Scientist: The target is a probable bacterial Fe(2+)-trafficking protein: MARMVFCQVLKREAPALEEAPYPGELGQRIIDNVSAEGWKQWLERLTTIINENRLSTADPGSLELIEKHMIGFLFDEGDYGGLPSGFVPQGQKK

The starting design is a 94-residue minibinder: GYRPVTIPFAYISYEGNEREIYIGNVTFEVAKSISEVKIILTIMIIFKLAKDANLDAKEVDEFIYFVKEKVKDKKSLTLRDIRKAFQEFLRLRQ

How does it sit?

Colleague: Nothing here is measured in a lab; the structures and every effect are computed predictions. The binder's first helix lays Val37, Ile40, Leu41 and Met44 against the target's helices, near Trp39, Leu43, Ile50 and Leu63. Binder Ile45, Lys48, Leu49 and Leu79 gather at the target's Tyr22–Pro23 loop, while the first strand hydrogen-bonds to target Thr57.

Scientist: Does mutating binder Val37 to Ala and Lys38 to Glu weaken or strengthen binding?

Colleague: It greatly strengthens predicted binding, so this mutant becomes the template, the design we build on. The pose shifts, and position 37 trades target Leu43 and Thr47 for Leu46. Position 38 has no stable contact either way. A smaller side chain may let the helix settle, but neither mutation is tested alone.

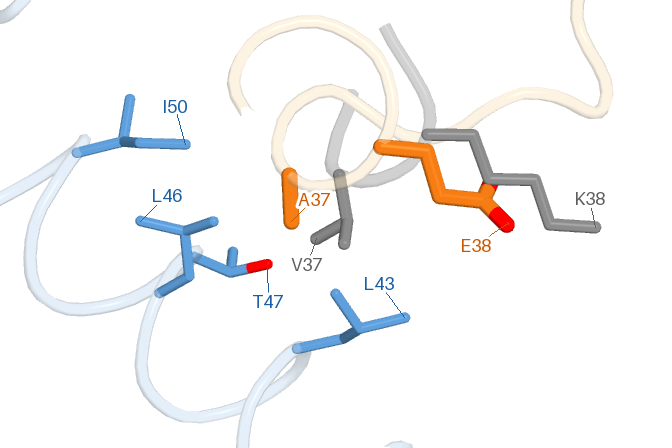
Val37 to Ala and Lys38 to Glu, with old side chains gray, new ones orange, and target Leu43, Leu46, Thr47 and Ile50 blue. Dashes in these pictures mark polar contacts in a single prediction; a bond that most other predictions lack is treated as absent in the text.

Scientist: Can you tell me whether Ile40 to Arg improves or worsens binding?

Colleague: It worsens predicted binding, so the template stays. Isoleucine rests against target Leu46 and Ile50, whereas arginine keeps only Ile50. A charge probably suits this greasy patch poorly.

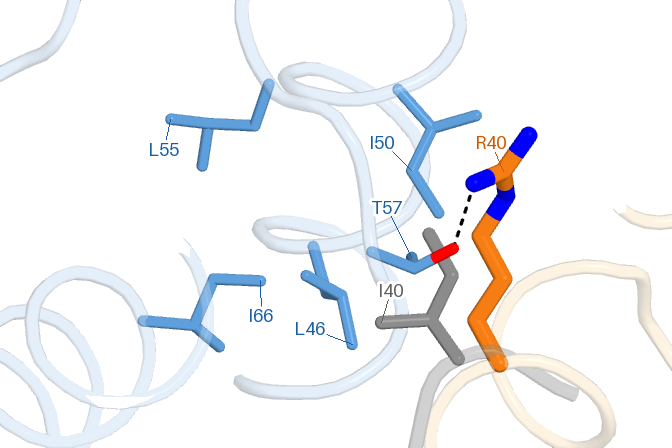
Ile40 to Arg, near target Leu46, Ile50 and Thr57.

Scientist: If we introduce Glu38 to Lys and Leu41 to Phe, should we expect improvement?

Colleague: No, expect a steep decline; we keep neither. Binder Leu41 lies against target Tyr22 and Trp39, but the mutant cannot be placed reliably, so its contacts are unknown. A rigid ring may crowd that site, though the charge reversal could also matter.

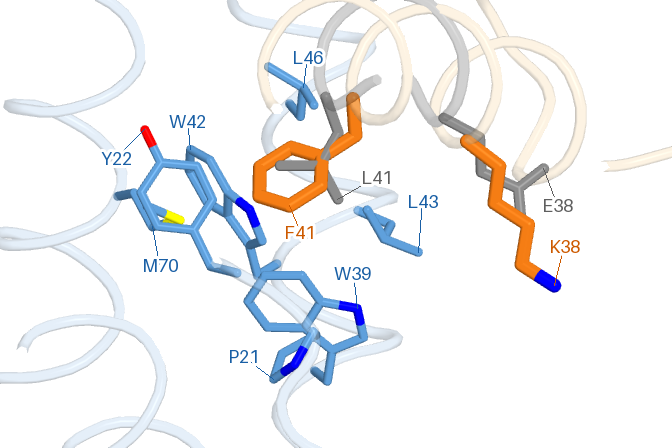
Leu41 to Phe and Glu38 to Lys, with target Tyr22, Trp39 and Trp42.

Scientist: Is Phe9 to Ile harmful or helpful to the complex?

Colleague: Neither; it is modelled as roughly neutral, and Phe9 stays. On the first strand, the ring leans on target Thr57 and Ala58, while isoleucine only grazes Leu55, Thr57 and Leu63. That packing seems dispensable here.

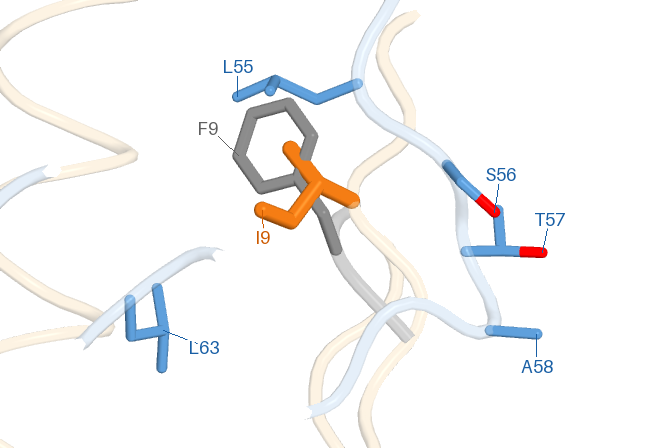
Phe9 to Ile, near target Thr57, Ala58 and Leu63.

Scientist: Explain what Ala10 to Gly with Lys48 to Arg does to binding.

Colleague: The pair leaves predicted binding about unchanged and is not kept. Glycine gives up a faint touch on target Ser56. Arginine retains lysine's contact with target Pro23 and adds Tyr22 and a salt bridge to Glu67. Either both changes matter little, or they cancel.

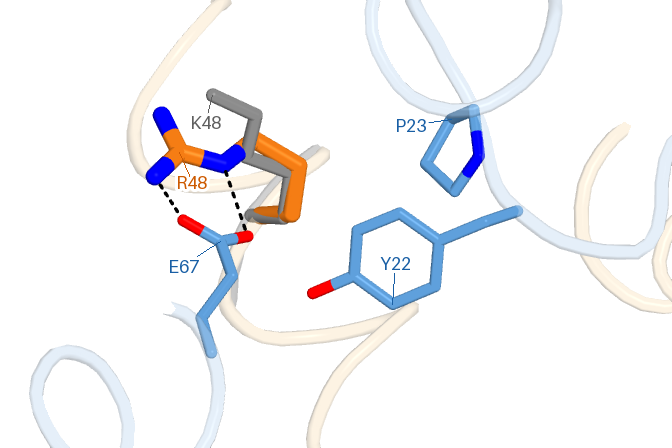
Lys48 to Arg, with target Tyr22, Pro23 and Glu67.

Scientist: Does Thr6 to Ser with Leu49 to Arg weaken or strengthen binding?

Colleague: It sharply weakens predicted binding, so both are dropped. Position 6 has no lasting target contact, and position 49 meets target Pro23 before and after. However, binder Lys48 loses target Pro23, and binder Leu79 loses target Pro21. Arginine may unsettle this nonpolar contact, or serine may weaken the strand.

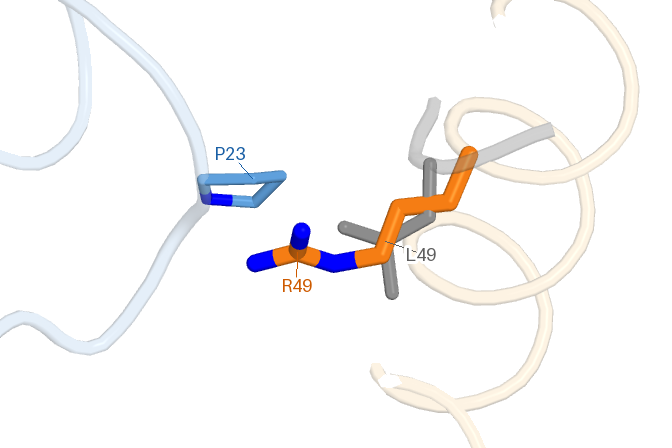
Leu49 to Arg, beside target Pro23.

Scientist: Can you tell me whether Arg80 to Leu improves or worsens things?

Colleague: Neither; the prediction looks neutral, and Arg80 remains. This third-helix arginine forms a salt bridge with target Glu19, which leucine merely brushes. The bridge apparently adds little, as is common where water competes for charges.

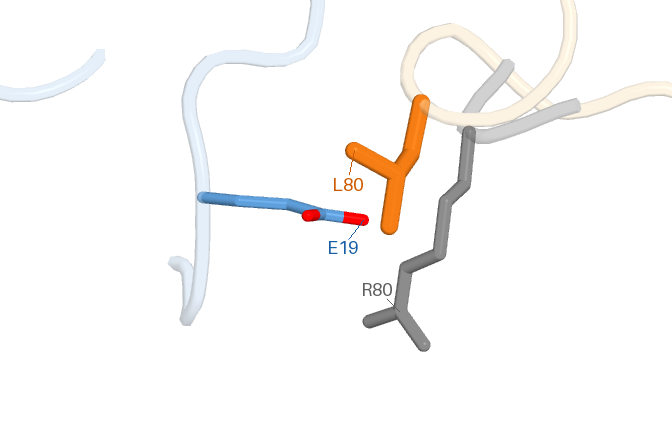
Arg80 to Leu, beside target Glu19.

Scientist: If we introduce Leu79 to Thr, should the binder improve?

Colleague: No, expect no meaningful change; the template stands. Threonine loses leucine's contact with target Pro21, while binder Arg83 gains a hydrogen bond to the backbone of target Ala20, perhaps compensating.

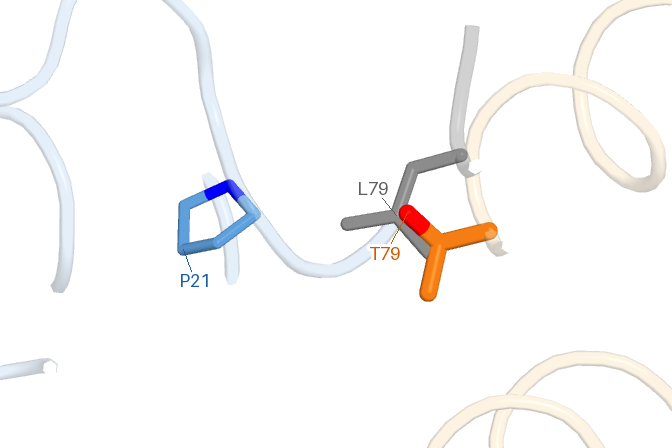
Leu79 to Thr, near target Pro21.

Scientist: Is Pro8 to Tyr with Leu41 to Met harmful or helpful?

Colleague: Helpful, by prediction, and this becomes the template. Methionine keeps leucine's contacts with target Tyr22 and Trp39 and also reaches Trp42, Leu46 and Met70, plausibly because it bends to fit the pocket. Binder Pro8 only skims target Ala58, whereas the backbone of Tyr8 hydrogen-bonds to target Thr57, as that of binder Ala10 now does. This mutant alone cannot divide the credit.

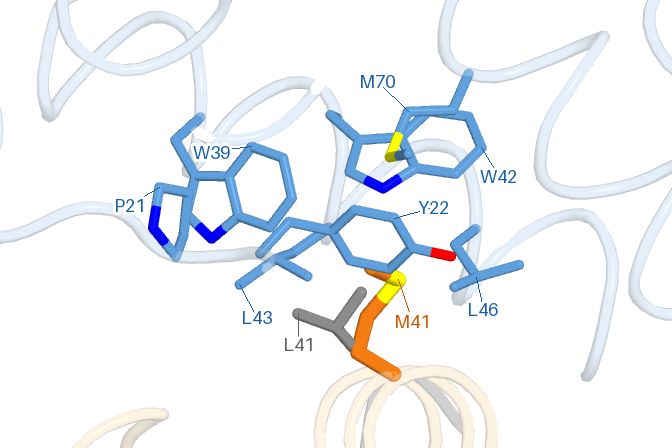
Leu41 to Met, among target Tyr22, Trp39, Trp42, Leu46 and Met70.

Scientist: Explain what Leu79 to Met does.

Colleague: It leaves computed binding about the same, so leucine stays. Leucine now covers target Ala20, Tyr22 and Pro23. Methionine adds Glu19 and Pro21, with a backbone hydrogen bond to Glu19, yet the wider contact brings no evident benefit.

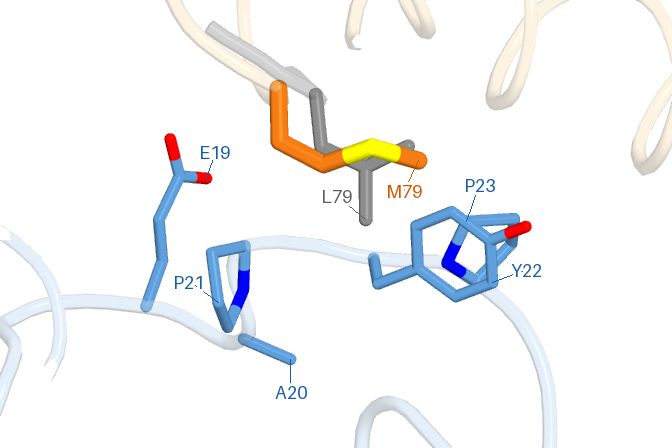
Leu79 to Met, along the target stretch from Glu19 to Pro23.

Scientist: Does Glu36 to Gln with Leu79 to Arg weaken or strengthen binding?

Colleague: It greatly weakens modelled binding, and we keep neither. Position 36 loosens from target Ile50. Arginine leaves target Tyr22 and Pro23, forming a salt bridge with Glu19 and a hydrogen bond to Ala20's backbone. Meanwhile, binder Tyr8 and Ala10 lose their bonds to target Thr57. That may be the real cost, though either mutation could cause it.

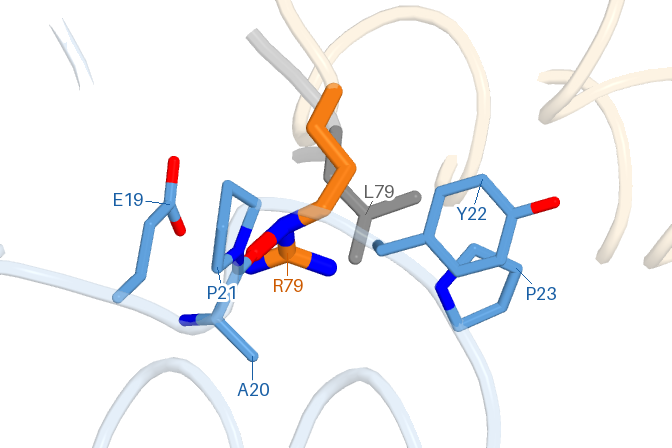
Leu79 to Arg, with target Glu19, Ala20, Tyr22 and Pro23.

Scientist: Can you tell me whether Ile45 to Pro improves or worsens binding?

Colleague: It improves predicted binding and joins the template. Isoleucine touches target Tyr22 and Pro23, and proline keeps only Pro23. Elsewhere, binder Ile12, Met41 and Leu49 gain target Pro60, Leu43 and Pro23, respectively. Proline usually strains a helix, but here a small bend or reduced bulk may seat its neighbours better.

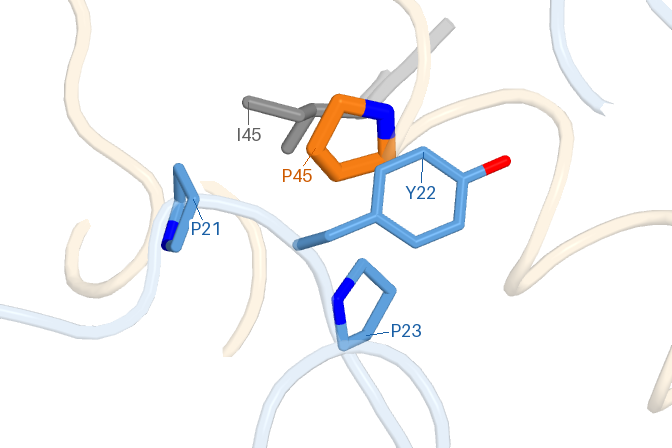
Ile45 to Pro, near target Pro21, Tyr22 and Pro23.

Scientist: If we introduce Thr78 to Ser, should we expect improvement?

Colleague: Yes, improvement is expected, and serine carries forward. Neither residue at this loop position holds a target contact, so direct contacts don't explain it. Binder Phe9 gains target Leu63, binder Phe47 gains target Glu64, and binder Lys51 forms a salt bridge with target Glu67, suggesting an indirect adjustment.

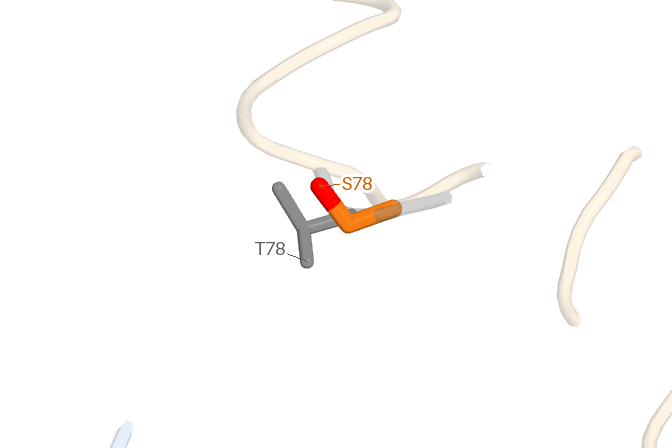
Thr78 to Ser, with no target residue close enough to draw.

Scientist: Is Ile7 to Leu with Tyr8 to Pro harmful or helpful?

Colleague: Very harmful in the prediction, so the template holds. Position 7 shifts its light touch from target Thr57 to Leu55. Proline rests on target Ser62, and binder positions 8 and 10 both lose their hydrogen bonds to target Thr57. The strand seems to lose its anchor.

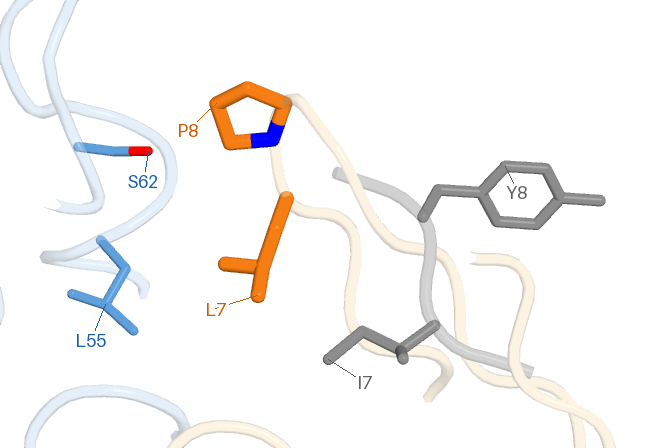
Tyr8 to Pro and Ile7 to Leu, with the old binder laid onto the new pose near target Leu55 and Ser62.

Scientist: Explain what Ile7 to Leu does alone.

Colleague: It impairs predicted binding, so Ile7 stays. Both side chains just graze target Thr57, and the contacts offer no explanation. Isoleucine's branching near the backbone generally favors strands, which may matter here.

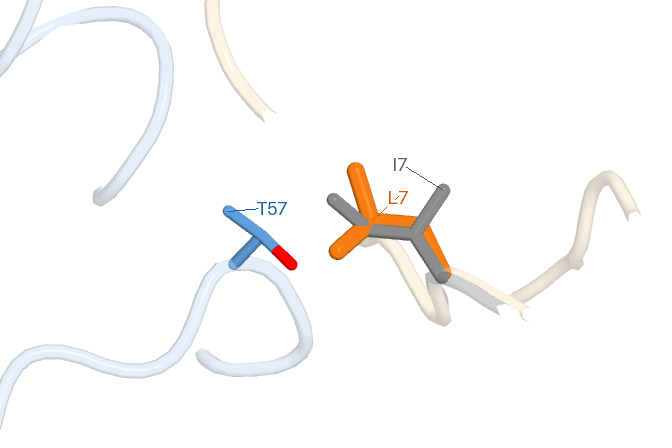
Ile7 to Leu, near target Thr57.

Scientist: Does Phe47 to Leu weaken or strengthen binding?

Colleague: It weakens modelled binding severely and is dropped. The ring spans target Leu63 and Glu64, whereas leucine scarcely reaches Leu63. Binder Phe9, Ala10 and Ile12 lose contacts too, so the ring's bulk may help position both helix and strand.

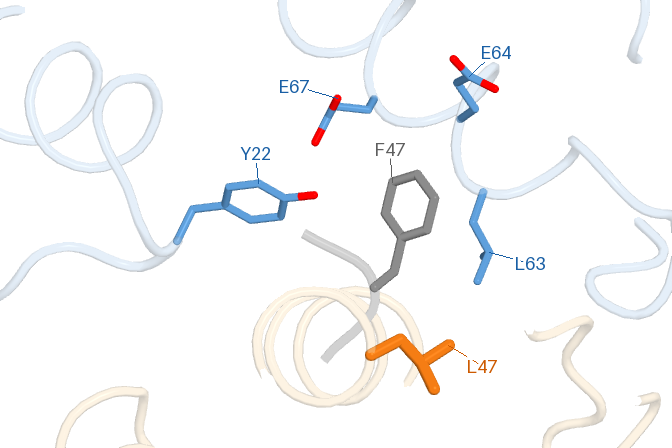
Phe47 to Leu, with target Leu63, Glu64 and Glu67.

Scientist: Can you tell me whether Tyr8 to Pro alone improves or worsens binding?

Colleague: It greatly worsens predicted binding, so Tyr8 stays. Proline touches target Ala58, but the bonds from binder positions 8 and 10 to target Thr57 vanish again. Proline lacks a backbone NH and restricts the strand's shape, a likely cause. This suggests that replacing Pro8 contributes to the earlier gain, without showing that tyrosine's ring is needed.

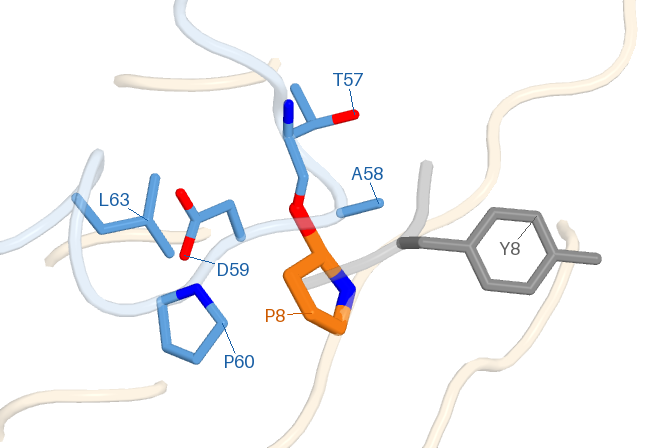
Tyr8 to Pro, near target Thr57, Ala58 and Pro60.

Scientist: If we introduce Ile40 to Val, should the binder improve?

Colleague: No, expect a decline; Ile40 remains. Isoleucine reaches target Ile50 and Thr57, while the shorter valine keeps only Thr57. Together with the arginine mutant, this suggests the site needs both reach and nonpolar character.

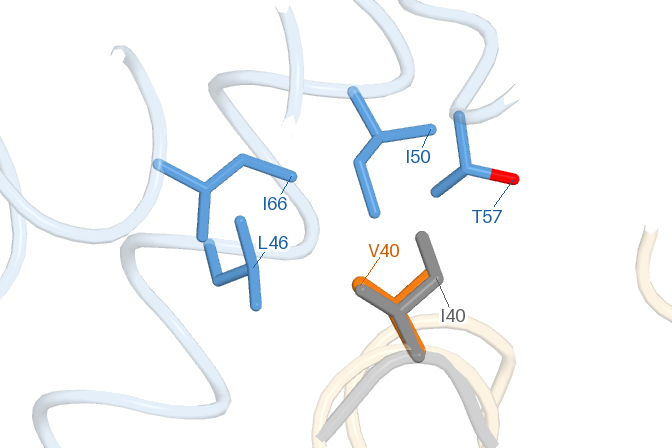
Ile40 to Val, among target Leu46, Ile50, Thr57 and Ile66.

Scientist: Which design comes out best?

Colleague: The one carrying Pro8 to Tyr, Val37 to Ala, Lys38 to Glu, Leu41 to Met, Ile45 to Pro and Thr78 to Ser. It is predicted to bind far better than the start, with a confidently modelled interface: GYRPVTIYFAYISYEGNEREIYIGNVTFEVAKSISEAEIIMTIMPIFKLAKDANLDAKEVDEFIYFVKEKVKDKKSLSLRDIRKAFQEFLRLRQ

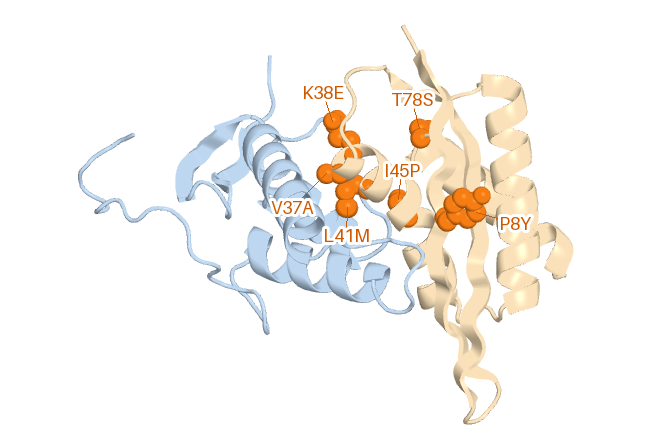
The final complex, with the target pale blue, the binder pale orange, and side chains that differ from the start as orange spheres.

Scientist: So what does this target want from a binder?

Colleague: The predictions favor a hydrophobic helix face beside a strand whose backbone, at positions 8 and 10, bonds to target Thr57. On the binder, they favor isoleucine at 7 and 40 and an aromatic ring at 47, against target Leu63. Small Ala37 and flexible Met41, in the target's tryptophan-lined pocket, fit well, though each arrives with a partner mutation. Binder Pro45 and Ser78 each help, probably indirectly.

They disfavor proline at binder position 8, leucine at 7 or 47, and charge or shortening at 40. Phe41, Arg49 and Arg79 are suspect, but appear only in paired mutations. Salt bridges seem to matter less than preserving the nonpolar packing and the strand's hydrogen bonds.